User: The target is Plasmid stabilization system, from Bacteroidota: MNYTRIVKPEAELDILRSAQWYERKQQDLGLRFLDEVEEKLDLITSNPLHYQVRYNTIRFSLIKHFPYAIHFIVEDKNVVVLAVLGTREDPDKWQ

The starting minibinder is: NESSVSLNRFRQRVVKIIMEFLGLSKGESPEELEIIKEIKKIVAENDPEEAHKIVLERYPDLAQ

The two are predicted to dock like this:
Amino acid sequence: MNYTRIVKPEAELDILRSAQWYERKQQDLGLRFLDEVEEKLDLITSNPLHYQVRYNTIRFSLIKHFPYAIHFIVEDKNVVVLAVLGTREDPDKWQ
Amino acid sequence: NESSVSLNRFRQRVVKIIMEFLGLSKGESPEELEIIKEIKKIVAENDPEEAHKIVLERYPDLAQ
Repeated sequence: MNYTRIVKPEAELDILRSAQWYERKQQDLGLRFLDEVEEKLDLITSNPLHYQVRYNTIRFSLIKHFPYAIHFIVEDKNVVVLAVLGTREDPDKWQ
Repeated sequence: NESSVSLNRFRQRVVKIIMEFLGLSKGESPEELEIIKEIKKIVAENDPEEAHKIVLERYPDLAQ
């Protein structure tokens, strides 16, 4: 594993805000969201160049069971997580 | 004394998330353990988003 992960404060707030929203809906649902975010962050950090650039230098990857995407860039040996955003204006956009 | 603060599983995970974003490992030093204890108190008393903001304001040198 050759990359260091840097999560921008805005992305951390995205994660925590969304997790709280899910946890208020159902006990442990926010916890499941956090588990899947962490799992995806680990996958991204282990092989970030596997994910193609979508626009400018930004890459993103979908969370497995939640309609969210992690947006990040790669700078030298750093994976910089910029945002964790919902995809649910139109679910078909993120297929 | 702060070990009597009980956090549910979700809030315990929020603490872990905040610790990791601050570069705190397993809390190996006495100084890190005191910071972790304070984080647990903040997370017990605040919504996760607000807790994160408070922690970053209190420990700005740890933010990565």

Every gain, loss and tie here, like every structure, is computed rather than measured.

Does the binder gain or lose affinity with lysine in place of Ala44?

Expert: Neither, by prediction, so the parent sequence stays. Neither side chain, on the binder's second helix, keeps contact with the target.

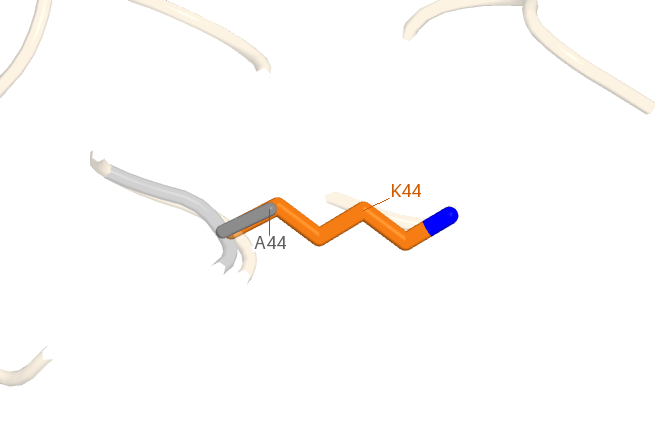
Lysine in place of Ala44, with old side chains gray, new ones orange and target residues blue, though none is near enough here. These views use one predicted model apiece and draw its polar contacts as dashes; only those that persist from model to model count as bonds in the text.

User: Characterise binding with glycine in place of Ser6, glutamine in place of both Arg11 and His52, and leucine in place of Ile18.

Expert: Predicted binding improves, and this mutant becomes the parent sequence. On the third helix, Gln52 keeps histidine's packing against target Glu12, Leu13 and Leu16, and its amide adds a hydrogen bond to the backbone of target Pro9. Leu18 only grazes the target, and positions 6 and 11 make no lasting contact. The new bond may help, but no substitution is isolated.

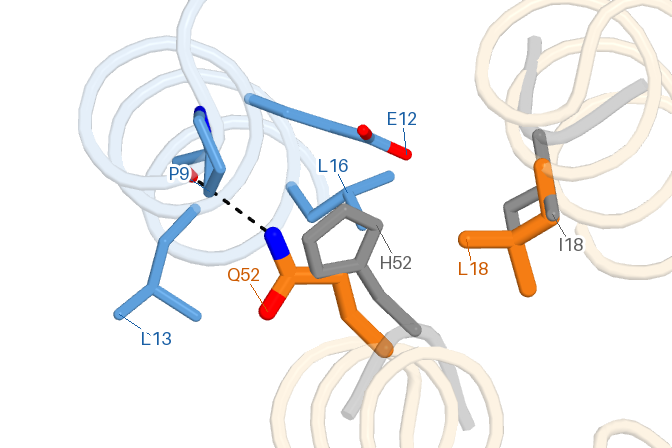
Glutamine in place of His52 and leucine in place of Ile18, with target Pro9, Glu12, Leu13 and Leu16.

User: Is the mutant with alanine in place of Phe21 stronger or weaker than the parent sequence?

Expert: Stronger, as modelled, and it is carried forward. The first-helix ring lies against target Pro9 and Glu12, whereas alanine just brushes that glutamate. Binder Gln52 gains a hydrogen bond to target Glu12, so removing bulk may let those polar groups meet.

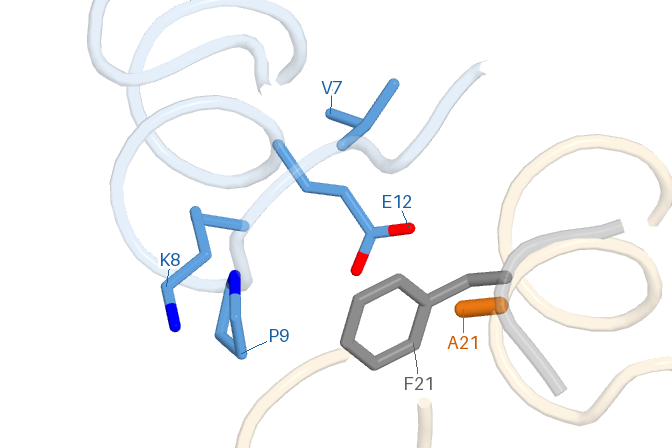
Alanine in place of Phe21, with target Pro9 and Glu12.

User: True or false: asparagine in place of Ser3, proline in place of Gly27 and aspartate in place of Glu38 cost some binding.

Expert: False; predicted binding is retained, and the parent sequence stays. These loop and second-helix positions have no stable target contact before or after.

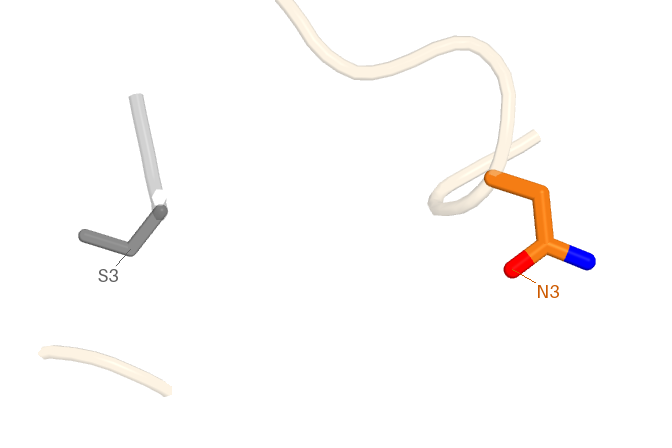
Asparagine in place of Ser3, with the old binder overlaid on the new pose.

User: Is binding impaired by lysine in place of Val14, methionine in place of Leu18 and arginine in place of Pro48?

Expert: Yes, severely in the prediction. All the replaced residues touch target Leu16, so long, charged side chains may suit that hydrophobic patch poorly. The mutant cannot be placed reliably, leaving its contacts unknown.

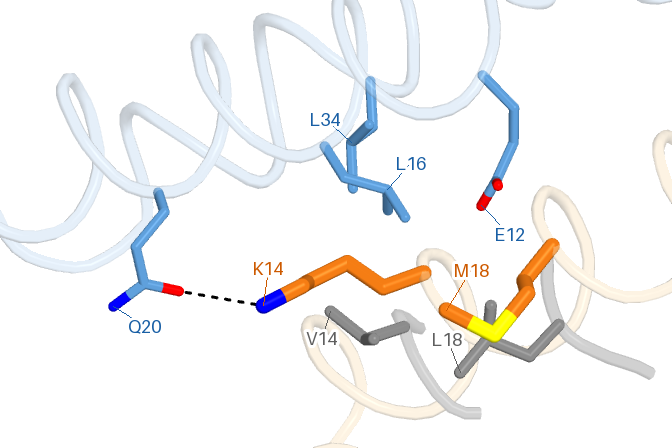
Lysine in place of Val14 and methionine in place of Leu18, with target Glu12 and Leu16.

User: Does glycine in place of Pro30 lose or gain affinity?

Expert: Neither is predicted, so proline stays. This second-helix position does not engage the target with either residue.

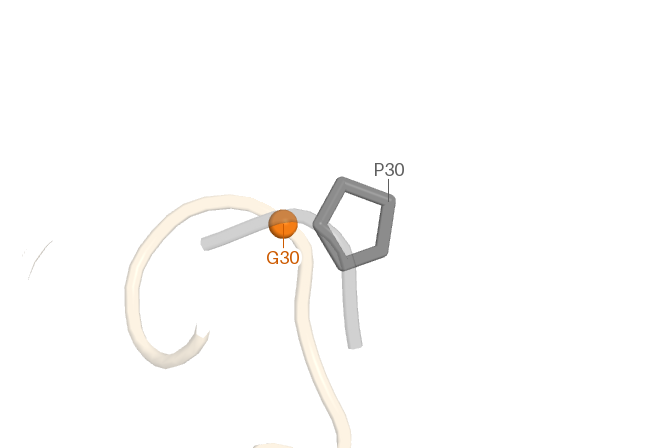
Glycine in place of Pro30, with no target residue nearby.

User: Characterise binding with glutamate in place of Arg9, tyrosine in place of Phe10 and serine in place of Ala21.

Expert: Computed binding is essentially unchanged, and none is kept. Position 9 loses its salt bridge to target Asp28, and binder Arg13 its hydrogen bond to the backbone of target Leu34. Tyr10 preserves the ring's packing and hydrogen-bonds to the backbone of target Gln20, while Ser21 bonds to target Glu12. Gains and losses may cancel.

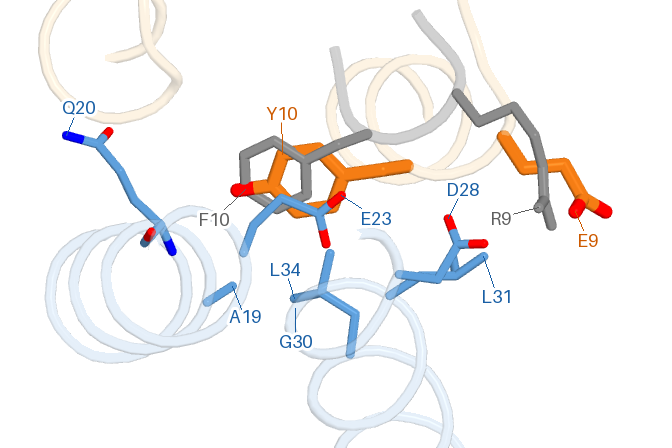
Tyrosine in place of Phe10 and glutamate in place of Arg9, with target Gln20, Asp28 and Leu31.

User: Is binding stronger or weaker with leucine in place of Phe10, aspartate in place of Ala21, and tyrosine in place of both Arg13 and Leu56?

Expert: Far weaker, by prediction, with no dependable bound structure. In the parent sequence, Phe10 nestles among target Ala19, Glu23, Gly30, Leu31 and Leu34, and Arg13 pairs with target Asp35. Losing that ring and charge is a plausible cause.

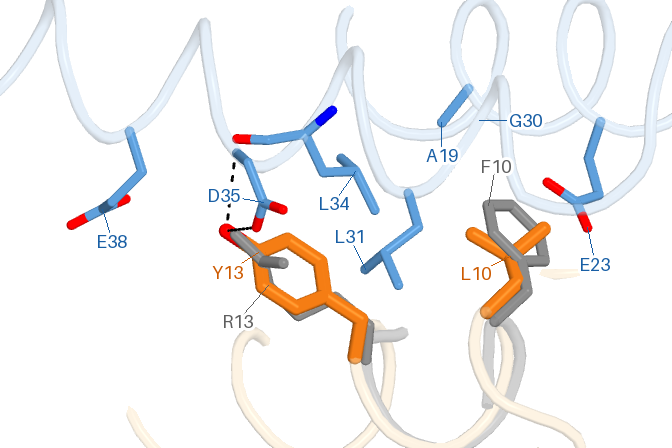
Leucine in place of Phe10 and tyrosine in place of Arg13, with target Leu31, Leu34 and Asp35.

User: True or false: aspartate in place of Phe10, tyrosine in place of Arg13 and methionine in place of Val14 cost binding.

Expert: True, much predicted binding is lost. No trustworthy arrangement emerges, but aspartate probably suits the ring's largely nonpolar site badly, and tyrosine cannot replace arginine's salt bridge.

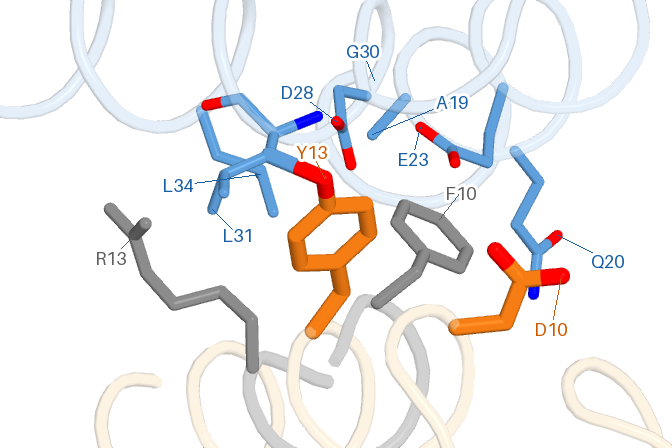
Tyrosine in place of Arg13 and aspartate in place of Phe10, with target Ala19, Leu31 and Leu34.

User: Is binding impaired by glutamine in place of Arg9?

Expert: No, it is preserved in the model, though arginine stays. Glutamine still rests on target Leu31 without the salt bridge to target Asp28, suggesting that bridge is dispensable.

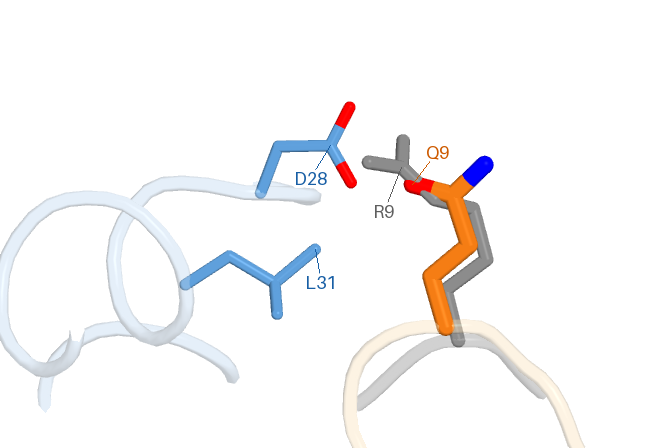
Glutamine in place of Arg9, with target Asp28 and Leu31.

User: Is affinity lost or gained with lysine in place of Arg9, proline in place of Asp47 and isoleucine in place of Gln52?

Expert: Predicted affinity falls sharply. Isoleucine still meets target Leu13 and Leu16 but cannot make glutamine's hydrogen bonds, a likely contributor. Lys9 lacks the bridge to target Asp28, and Pro47, in the loop before the third helix, scarcely reaches target Gln20.

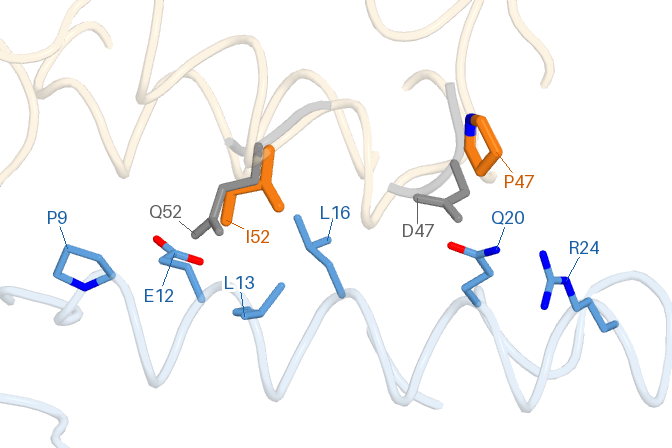
Isoleucine in place of Gln52 and proline in place of Asp47, with target Pro9, Glu12 and Gln20.

User: Characterise binding with proline in place of Gly27, aspartate in place of Glu38 and valine in place of Ala63.

Expert: Modelled binding improves, making this the parent sequence. Of these, only Val63, near the binder's end, reaches the target, grazing its Pro9. The others appear in an earlier neutral mutant, which points toward valine, although so faint a contact explains little.

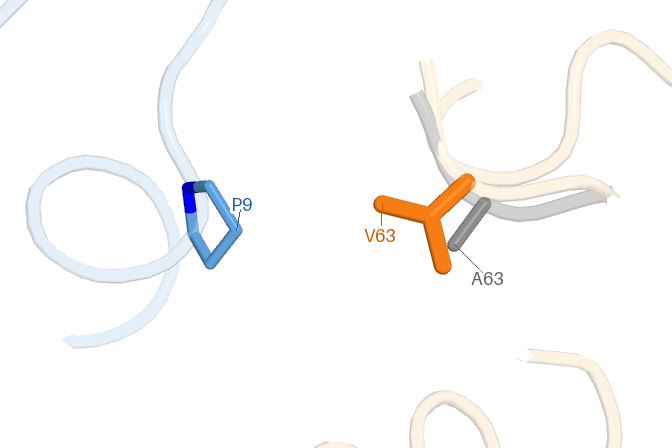
Valine in place of Ala63, with target Pro9.

User: Is binding stronger or weaker with proline in place of both Arg9 and Asp47, valine in place of Leu56 and alanine in place of Val63?

Expert: Weaker, as computed. The shorter residues at 56 and 63 let go of target Pro9. The new prolines loosen contact with target Leu31 and Gln20, the bridge to target Asp28 disappears, and proline may strain the first helix.

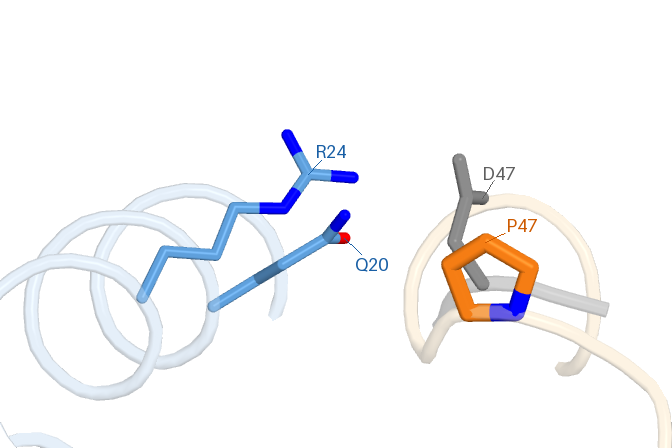
Proline in place of Asp47, with target Gln20 and Arg24.

User: True or false: leucine in place of Ile17 costs binding.

Expert: True, predicted binding drops. This first-helix residue keeps target Glu12 and Leu16 but trades target Leu34 for Ile15. New salt bridges from binder Lys16 and Glu20 to target Glu38 and Arg5 do not compensate, suggesting that isoleucine's shape matters.

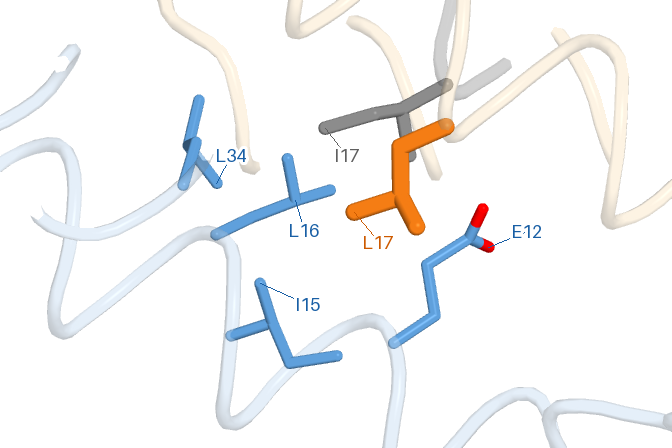
Leucine in place of Ile17, with target Glu12, Ile15, Leu16 and Leu34.

User: Is binding impaired by glutamine in place of Arg13, leucine in place of Ile17 and tyrosine in place of Leu18?

Expert: Yes, the predicted impairment is large. Shorter, neutral Gln13 loses target Asp35 and Leu34. Tyr18 settles on target Leu16 while binder Pro48 leaves it. Leu17, unfavorable alone, may contribute, though here it retains target Leu34.

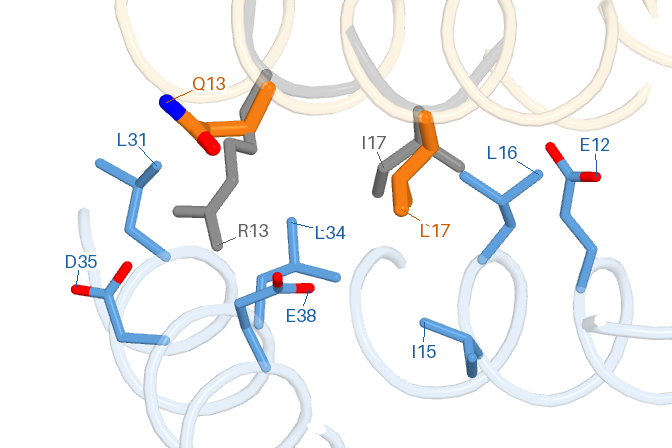
Leucine in place of Ile17 and glutamine in place of Arg13, with target Leu16, Leu34 and Asp35.

User: Is affinity lost or gained with asparagine in place of Arg13, glutamate in place of Asp47 and lysine in place of Glu49?

Expert: A large loss is predicted. Asn13 gives up target Leu34 and Asp35, and the charge reversal at 49 removes a salt bridge to target Arg17. These losses apparently outweigh Glu47's new bonds to target Gln20 and Arg24.

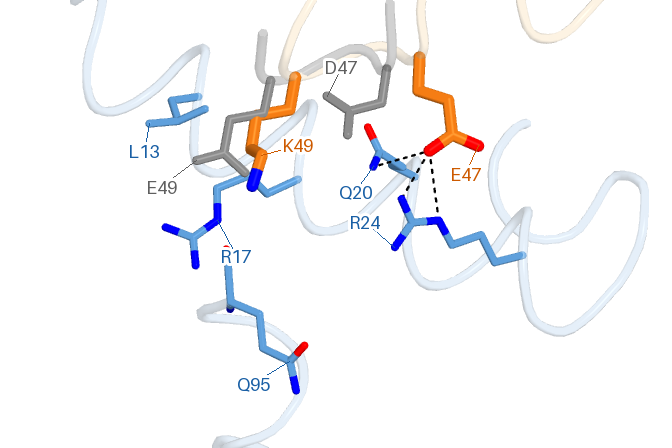
Lysine in place of Glu49 and glutamate in place of Asp47, with target Arg17, Gln20 and Arg24.

User: Characterise binding with glutamine in place of Ile17, aspartate in place of Glu49 and histidine in place of Gln52.

Expert: Computed binding is impaired. Asp49 still pairs with target Arg17, but polar Gln17 holds only target Leu16, and His52 packs without glutamine's hydrogen bonds. Either loss could matter.

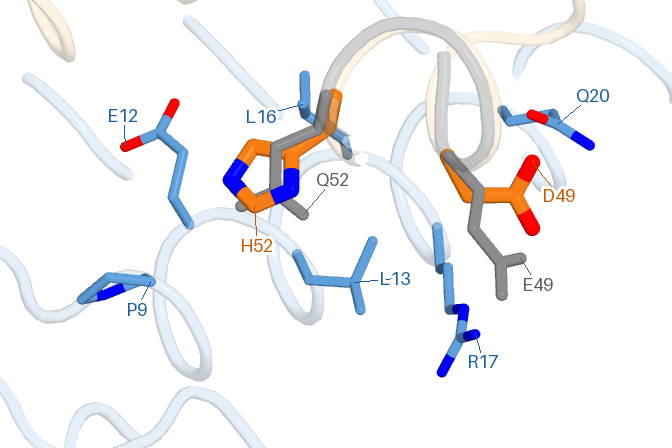
Histidine in place of Gln52 and aspartate in place of Glu49, with target Pro9, Glu12 and Arg17.

User: Does threonine in place of Asp47 make a stronger or weaker binder?

Expert: Neither; it is predicted about on par with the parent sequence, which stays. Both residues lean on target Gln20, so the charge seems unnecessary.

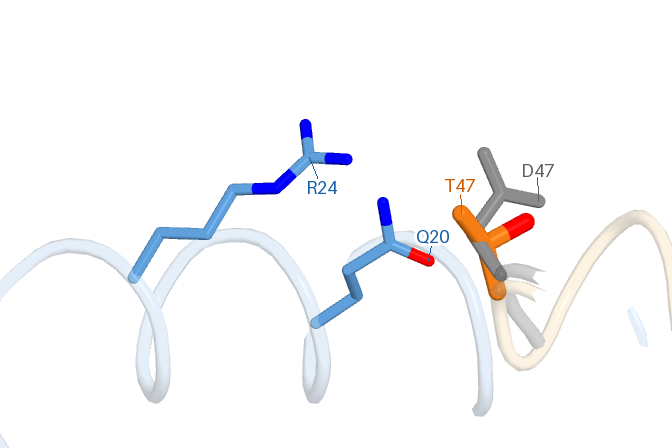
Threonine in place of Asp47, with target Gln20 and Arg24.

User: True or false: leucine in place of Val14, glutamate in place of Asp47, and asparagine in place of both Leu18 and Gln52 cost binding.

Expert: True, and the modelled cost is heavy. Asn52, perhaps too short, loses the hydrogen bonds to target Pro9 and Glu12. Leu14 still meets target Leu16, but binder Ile17 and Pro48 no longer do, possibly displaced by its bulk. Asn18 and Glu47 only skim the target.

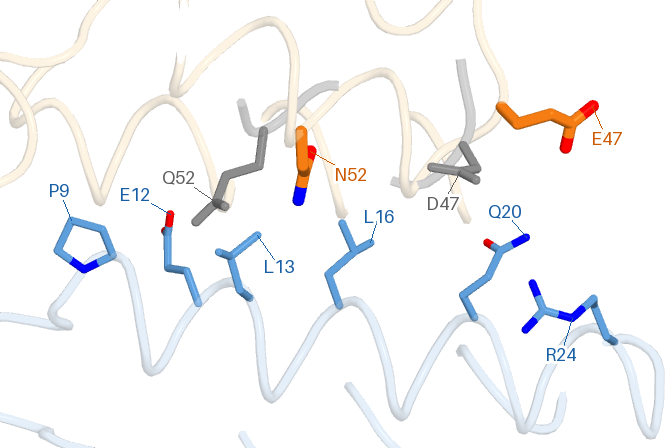
Asparagine in place of Gln52 and glutamate in place of Asp47, with target Glu12, Leu16 and Gln20.

User: Which design is best overall?

Expert: The one carrying Gly6, Gln11, Leu18, Ala21, Pro27, Asp38, Gln52 and Val63, predicted to bind far better than the start: NESSVGLNRFQQRVVKILMEALGLSKPESPEELEIIKDIKKIVAENDPEEAQKIVLERYPDLVQ

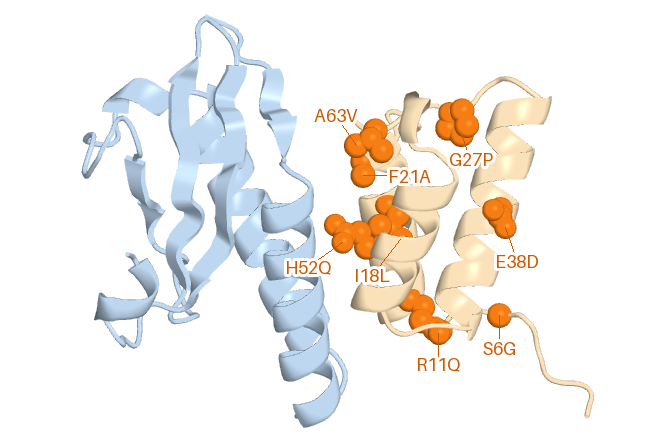
The final complex, with the target pale blue, the binder pale orange and substituted side chains as orange spheres.

User: What does this target want from a binder?

Expert: On the binder's first helix, the predictions favor an aromatic ring at 10, arginine at 13 reaching target Leu34 and Asp35, and valine at 14 and isoleucine at 17 against target Leu16. Position 21 does better with alanine than phenylalanine.

On the third helix, they favor proline at 48 against target Leu16, an acid at 49 facing target Arg17, glutamine at 52 bonding to target Pro9 and Glu12, and leucine at 56 against that same proline. Many of these preferences are inferred from combined substitutions.

Positions 9 and 47 tolerate neutral polar residues. The predictions argue against proline at either, charge at 10 or 14, leucine at 17, and giving up Arg13 or Gln52.